The surface covered by this antibody Fv spans two helices, the loop that follows them and the edge of a neighbouring sheet, all on a KTSC domain-containing protein from Burkholderiaceae. It mixes aromatic rings with polar and charged side chains. The structures and outcomes described here are computed, not measured, and may be mistaken.

Target sequence: MQPYRNVAGNSGVTAFEILRDGIRVRFADGRTYLYTYRESGRTHVEQMKQRARAGRGLSSYISQTHVPYADKTDRRHD

Starting antibody: VH: EVKLVESGGGLVKPGGSLKLSCTASGISLDGYYISWVRQIPEKRLEWVASIMFLGSIYYPDSVKGRFTISRDNVRNILYLQMSSLRSEDTALYYCARVGMKNYWGQGTLVTVSS VL: DIVMTQAAFSNPVTLGTSASISCRSTKSVLNQFGFIMLYWYLQKPGQSPQLLIYQVSNRASGVPDRFSSSGSGTDFTLRISRVEAEDVGVYYCAQLLEYPGTFGGGTKLEIK

Predicted complex (target, then binder):
């Protein structure tokens, strides 16, 4: 995963991974969510990729547009 | 199969308290916009408590200070603690997960009457 | 709060004809990302509400294409082409721009 720059300094997102048809997003509490074209929609996934690369607005995009995730991974990583 | 099941409704006197539960199976409540919605018989739908994606909580003025939403992510249960109940709180209470896909329970009836 | 206003009843419709249901908000429901946070729900008799349309123009999964919605600013319309008997129920608009969201009062669709 790449670090999320968090340009504004107020995001709970810590890292992301760009996939061919999705994006994986990790949050500060250790939760990691997978968003895919199939489950989340192509428009949402592409908007999320853009914001992830920019390092701003990703968390607020997800919360304010109610983007559903495809999968949630074990958030405990030792 | 996705299922949301509310429980804990019943008859209660004004000023009383109730705690509603919503048990989710087949979907996770964690990481979504989840809420309680009530329906006054025949008409009005009202959002009465919501937990946003990252845990921010919102209430309308009609219930603020009297209702508390909470979530047990381990058991996948959403709660609504209601106190200082009034006759206007009489309604069918739904648990709902909001988004591009919506999931609603069947509702649990709360009756506040002398 | 954003108030959502609907008429309580639609004009009764003949099966196979079109129906329109209006909704008005007291302010714009456009979010900072360009999505209009306006939703349409149907509650059939004896059932929980079900989502028809999200963010003005998107049909929820399994919703027939005879359902459509349009609008911008503060005025919104749900249109049902070729009304069927199963479309009977109460239609609610809702805004999810400001939290908690708010519903319109519901519009009952009646068949002649």
């Amino acid at each position: 995963m790449q670090p999320y720059r968090n340009v504004a300094g107020n995001s709970g997102v810590t890292a992301f991974e760009i996939l061919r048809d999705g994006i994986r997003v990790r949050f500060a509490d250790g939760r990691t969510y997978l968003y895919t074209y199939r489950e989340s929609g192509r428009t949402h996934v592409e908007q999320m990729k853009q914001r992830a690369r920019a390092g701003r607005g990703l968390s607020s995009y997800i919360s304010q547009t109610h983007v559903p995730y495809a999968d949630k991974t074990d958030r405990r990583h030792d | 199969e996705v299922k949301l099941v509310e429980s804990g409704g019943g008859l209660v006197k004004p000023g009383g308290s109730l705690k509603l539960s919503c048990t989710a199976s087949g979907i996770s409540l964690d990481g979504y916009y989840i809420s309680w919605v009530r329906q006054i018989p025949e008409k009005r739908l009202e959002w009465v408590a919501s937990i946003m994606f990252l845990g921010s909580i919102y209430y309308p003025d009609s219930v603020k200070g009297r209702f508390t939403i909470s979530r047990d992510n381990v058991r996948n249960i959403l709660y609504l603690q209601m106190s200082s109940l009034r006759s206007e709180d009489t309604a069918l209470y739904y648990c709902a997960r909001v988004g591009m896909k919506n999931y609603w329970g069947q509702g649990t009836l709360v009756t506040v009457s002398s | 709060d954003i108030v959502m206003t609907q008429a309580a009843f639609s004009n009764p419709v003949t099966l196979g004809t079109s129906a329109s249901i209006s909704c008005r908000s007291t302010k714009s429901v456009l979010n900072q990302f360009g999505f209009i946070m306006l939703y349409w729900y149907l509650q059939k008799p004896g059932q929980s509400p079900q989502l028809l349309i999200y963010q003005v123009s998107n049909r929820a999964s399994g919703v027939p294409d005879r359902f459509s919605s349009s609008g911008s600013g503060t005025d919104f319309t749900l249109r049902i082409s070729r009304v069927e008997a199963e479309d009977v129920g109460v239609y609610y608009c809702a805004q999810l721009l400001e939290y908690p969201g708010t519903f319109g009062g519901g519009t009952k669709l009646e068949i002649k």

Numbering runs sequentially along each chain. Antibody residues are marked VH or VL, and unmarked residues belong to the target. Each candidate is made from, and compared with, the best design so far, called the parent.

With tyrosine in place of VH Gly99 and leucine in place of VL Phe33, the first candidate is predicted to bind far more weakly. No reliable binding mode emerges. In the parent, VL Phe33 lies against Arg51, Ser60, Tyr61 and Gln64, a broad helical patch that leucine may cover poorly. A bulky tyrosine might also crowd His66, which the glycine only grazes. Either substitution could be responsible.

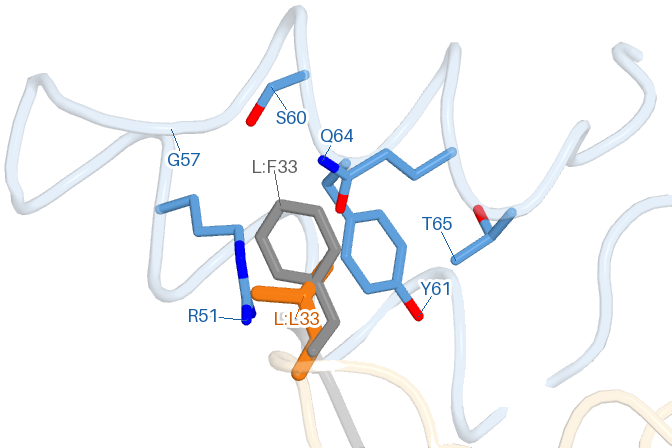
Leucine in place of VL Phe33 near Arg51, Ser60, Tyr61 and Gln64, with the old side chain gray, the new one orange and target residues blue. These views use one predicted model apiece and draw its polar contacts as dashes; a bond that most other predictions lack is treated as absent in the text.

Asparagine in place of VH Ser28 scores about level with the parent and is not kept. The serine hydrogen-bonds to Tyr69, whereas asparagine merely brushes it, so this bond appears dispensable.

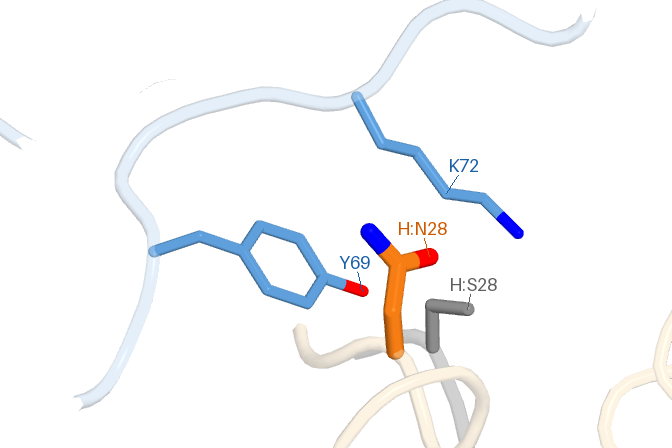
Asparagine in place of VH Ser28, beside Tyr69 and Lys72.

A candidate with arginine in place of VH Leu54 and lysine in place of VL Met37 scores far below the parent. The model cannot place it with confidence. The leucine rests on Phe27 in the sheet, while the methionine skims Gln64, Thr65 and His66. Both nonpolar side chains become positively charged, and burying either charge could be costly.

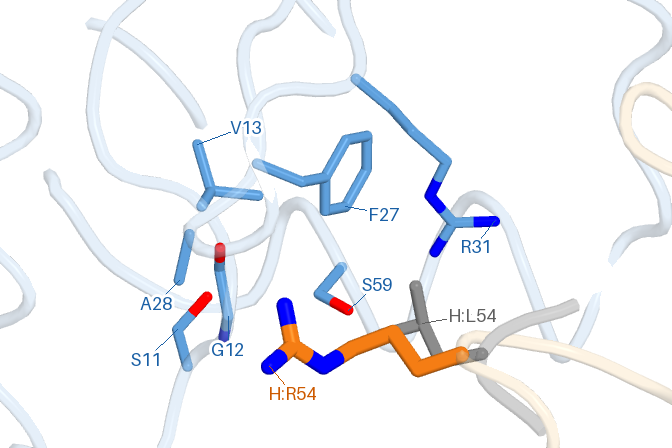
Arginine in place of VH Leu54, laid onto the parent's pose near Phe27, Arg31 and Ser59.

Lysine in place of VH Met100, together with leucine in place of VL Phe33, is predicted to bind much worse. Again the docking is uncertain. The methionine's contact with Ser40 and Pro68 may not suit a charged residue. Two poor candidates now share the VL leucine, which casts suspicion on it without isolating its effect.

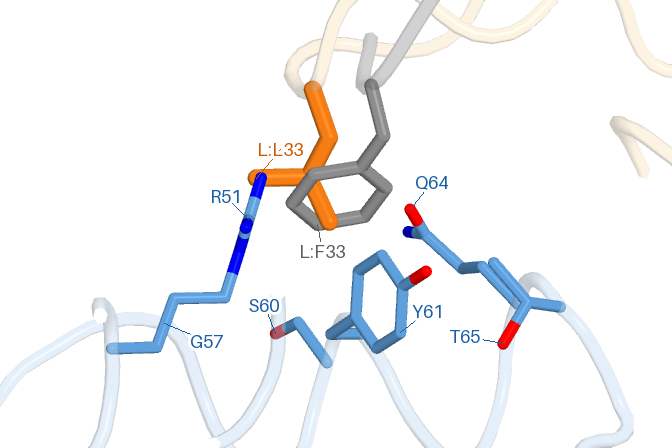
Leucine in place of VL Phe33, facing Arg51, Ser60, Tyr61 and Gln64.

Putting leucine in place of VH Tyr33 leaves predicted binding essentially unchanged, and the parent stays. Leucine sits against His66 as tyrosine does, although VL Leu96 loses its own contact there. An aromatic ring seems optional at this VH position.

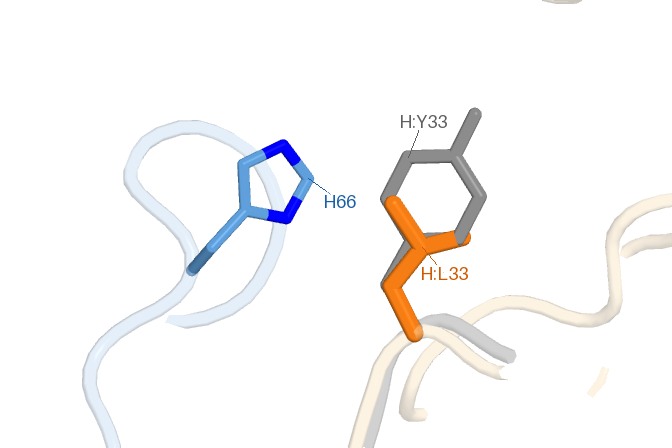
Leucine in place of VH Tyr33, next to His66.

Asparagine in place of VH Ser28, now with serine in place of VH Gly99, is predicted to bind more tightly. This candidate becomes the parent. The asparagine only skirts Tyr69 and Lys72, and the salt bridge from VH Lys101 to Glu39 disappears, but VH Ser99 settles against Pro68. Because the asparagine alone makes little difference, the serine is the likely source of the gain, perhaps by filling a small gap that glycine leaves open.

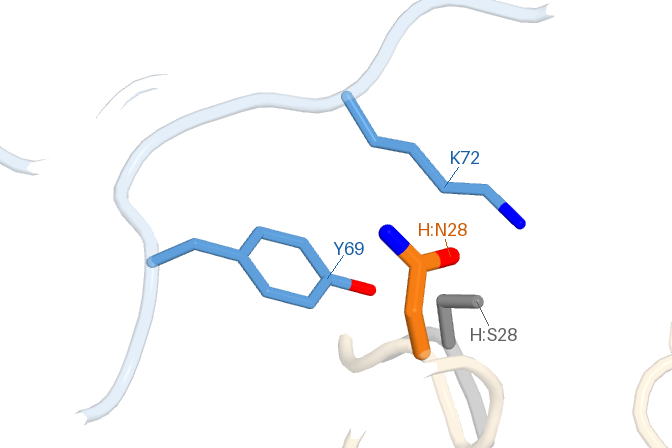
Asparagine in place of VH Ser28, with Tyr69 and Lys72.

With threonine in place of VH Asn28 and phenylalanine in place of VH Tyr32, the candidate is inferior by the score. Threonine restores a hydrogen bond to Tyr69, and the Glu39 salt bridge returns. Phenylalanine still covers Pro68 and Tyr69 but, lacking a hydroxyl, loses the bond to the Tyr69 backbone. VH Asp30 also loses a hydrogen bond to the target's Tyr33. These losses plausibly outweigh the gains, though the substitutions cannot be judged separately.

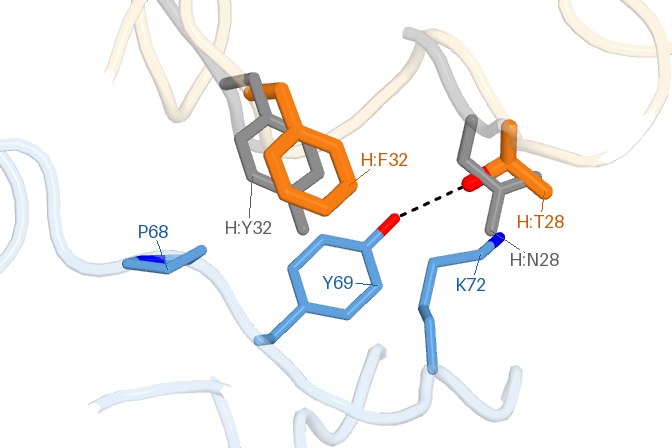
Phenylalanine in place of VH Tyr32 and threonine in place of VH Asn28, near Pro68, Tyr69 and Lys72.

Alanine in place of VL Val56 and valine in place of VL Leu97 give a candidate that scores above the parent. Both are carried forward. Neither position makes lasting contact with the target, before or after. Elsewhere, VH Leu54 gains contact with Ser59 and VL Leu96 leaves His66. The smaller side chains may let the loops shift, but the contacts offer no clear explanation.

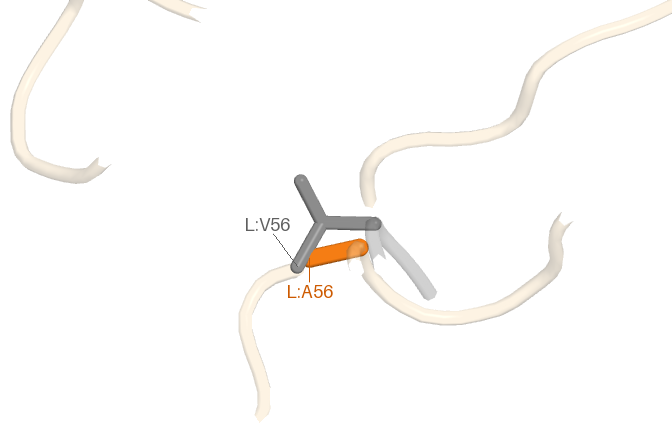
Alanine in place of VL Val56, with no target residue close enough to be drawn.

Histidine in place of VH Phe53, combined with glutamate in place of VL Asn31, is predicted to bind far worse. No dependable complex is found. The phenylalanine nestles among the target's Phe27, Tyr33, Ile62 and Ser63, and the asparagine lies at the fringe of Gln64 and Thr65. A polar ring at the first site or a negative charge at the second might be disruptive.

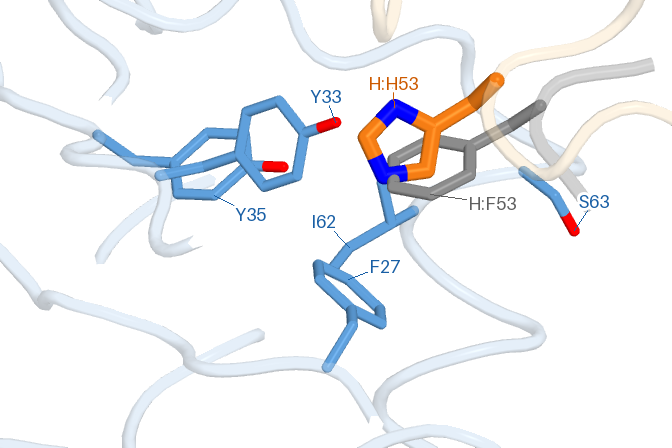
Histidine in place of VH Phe53, among the target's Phe27, Tyr33, Ile62 and Ser63.

A candidate carrying tyrosine in place of VH Asp30 and glycine in place of VL Asn31 is greatly inferior by the score. Its position on the target is unresolved. The aspartate forms salt bridges with Arg31 and Lys72 and hydrogen-bonds to the target's Tyr33 and Tyr69. Neutral tyrosine cannot replace that charge pairing. However, this candidate and the previous one both remove VL Asn31, which may matter more than its light contact suggests.

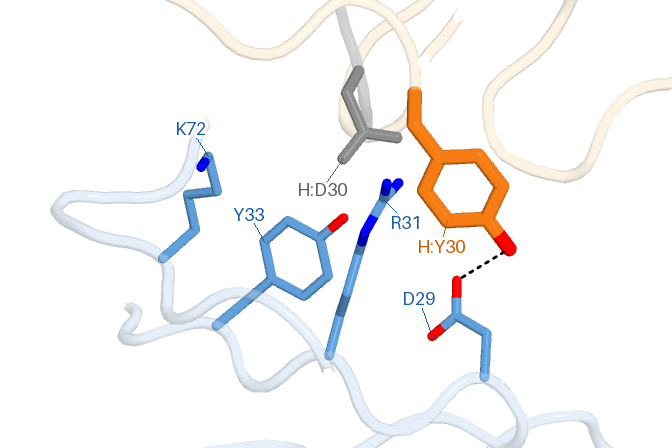
Tyrosine in place of VH Asp30, near the target's Arg31, Tyr33 and Lys72.

Phenylalanine in place of VH Met52 is predicted to bind about as well as the parent, which is retained. Either side chain scarcely reaches Ser63, so the ring apparently finds little to grip. VH Ser99 gains a hydrogen bond to the His66 backbone, while VH Leu54 slips off Ser59.

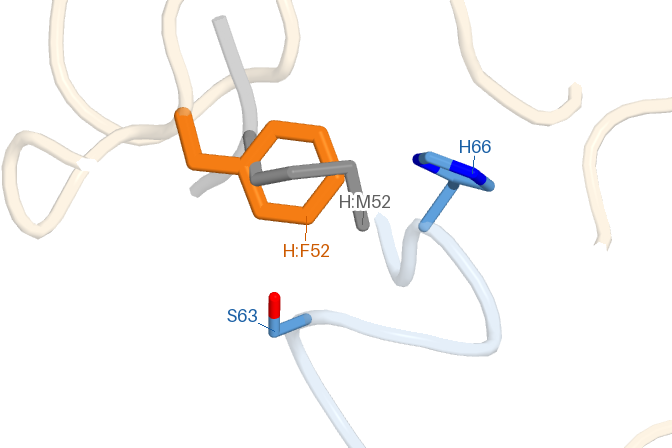
Phenylalanine in place of VH Met52, near Ser63 and His66.

Asparagine in place of VH Phe53 is superior by the score and joins the parent. It keeps contact with Ser63 but gives up the target's Phe27, Tyr33 and Ile62, so the contacts do not account for the gain. A compact amide may simply fit with less strain. The result also suggests that losing the phenylalanine is not, in itself, the trouble with the histidine candidate.

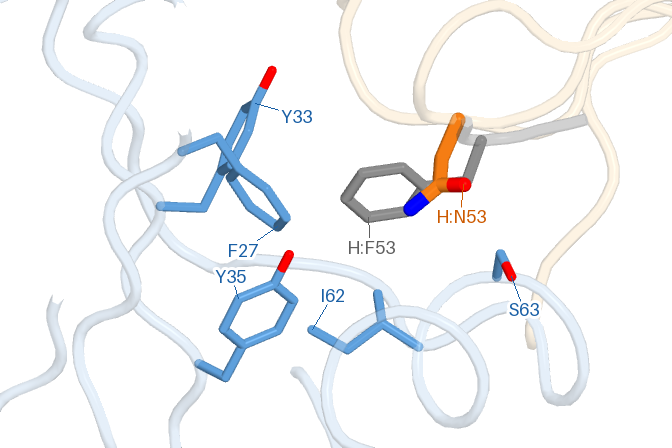
Asparagine in place of VH Phe53, with the target's Phe27, Tyr33, Ile62 and Ser63.

With aspartate in place of VH Leu54 and arginine in place of VL Gln32, the antibody is predicted to bind more weakly. Arginine preserves the hydrogen bond to Gln64 and adds one to Ser60, and VL Asn31 now bonds to the Gln64 backbone. Aspartate, however, abandons Phe27 and only grazes Ser59 and Ser63. Together with the earlier arginine at VH 54, this hints that Phe27 prefers a nonpolar partner, although neither charge is tested alone.

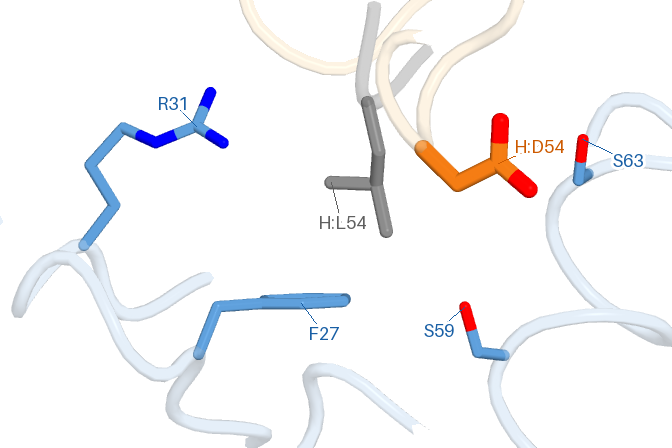
Aspartate in place of VH Leu54, near Phe27, Arg31, Ser59 and Ser63.

Valine in place of VH Tyr32, paired with phenylalanine in place of VL Tyr39, scores far below the parent. Valine still meets Tyr69 but loses both Pro68 and the backbone hydrogen bond. The VL position loses its faint contact with His66, and VH Asn53 moves from Ser63 to Ile62. Both candidates that replace VH Tyr32 fare poorly, consistent with a role for its ring and hydroxyl, though each carries another substitution.

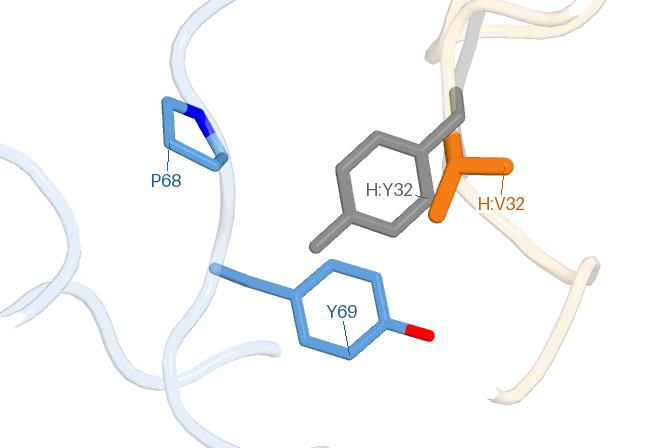
Valine in place of VH Tyr32, beside Pro68 and Tyr69.

Aspartate in place of VH Asn102 and tyrosine in place of VL Phe35 yield a candidate predicted to bind better. Both are kept. The tyrosine retains the ring's contacts with His44, Tyr61 and Thr65 and adds a hydrogen bond to Tyr61. That bond is an attractive explanation, but an indirect effect of the aspartate, which has no stable target contact, remains possible. The gain comes despite VH Arg71 approaching the similarly charged Arg31.

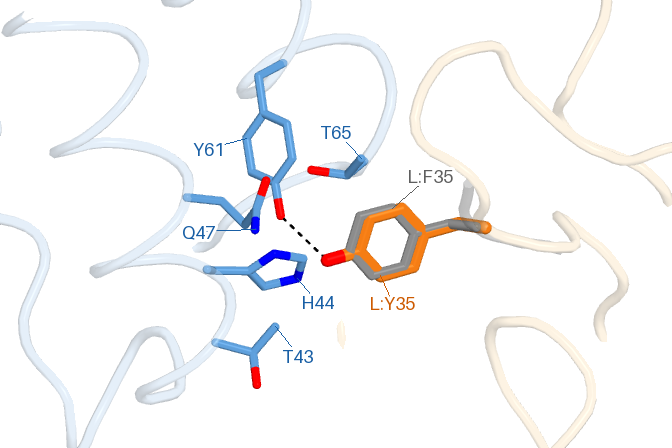
Tyrosine in place of VL Phe35, with His44, Tyr61 and Thr65.

This candidate is the best overall. It scores far above the starting antibody, and its interface is modelled with confidence. It carries VH Asn28, Asn53, Ser99 and Asp102, with VL Tyr35, Ala56 and Val97.

Final antibody: VH: EVKLVESGGGLVKPGGSLKLSCTASGINLDGYYISWVRQIPEKRLEWVASIMNLGSIYYPDSVKGRFTISRDNVRNILYLQMSSLRSEDTALYYCARVSMKDYWGQGTLVTVSS VL: DIVMTQAAFSNPVTLGTSASISCRSTKSVLNQFGYIMLYWYLQKPGQSPQLLIYQASNRASGVPDRFSSSGSGTDFTLRISRVEAEDVGVYYCAQLVEYPGTFGGGTKLEIK

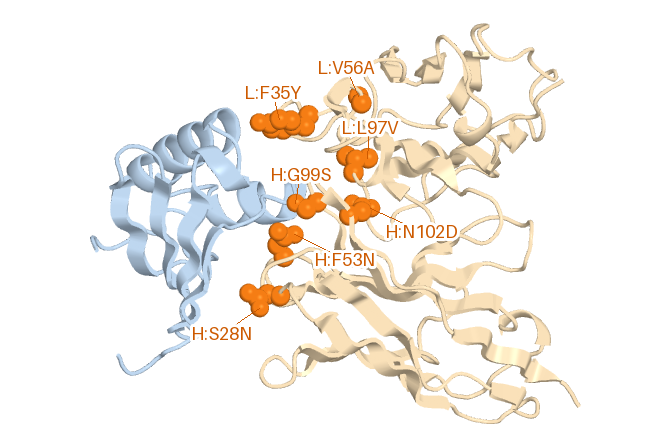
The final complex, with the target pale blue, the antibody pale orange and side chains that differ from the start shown as orange spheres.

Against this target, the predictions favor aromatic rings on the helices: phenylalanine at VL 33 over Arg51, Ser60, Tyr61 and Gln64, and tyrosine at VL 35, able to hydrogen-bond to Tyr61. Along the loop, they favor tyrosine at VH 32 for Pro68 and Tyr69, a small polar serine at VH 99 by the His66 backbone, and methionine at VH 100 against Pro68. Toward the sheet, they favor aspartate at VH 30 between Arg31 and Lys72, a compact asparagine at VH 53, and nonpolar leucine at VH 54 on Phe27. VH 28, 33 and 52 appear more tolerant.

The changes to avoid, inferred largely from paired substitutions, are placing charges on nonpolar contacts, shrinking the rings at VH 32 or VL 33, and replacing VH Asp30 or VL Asn31.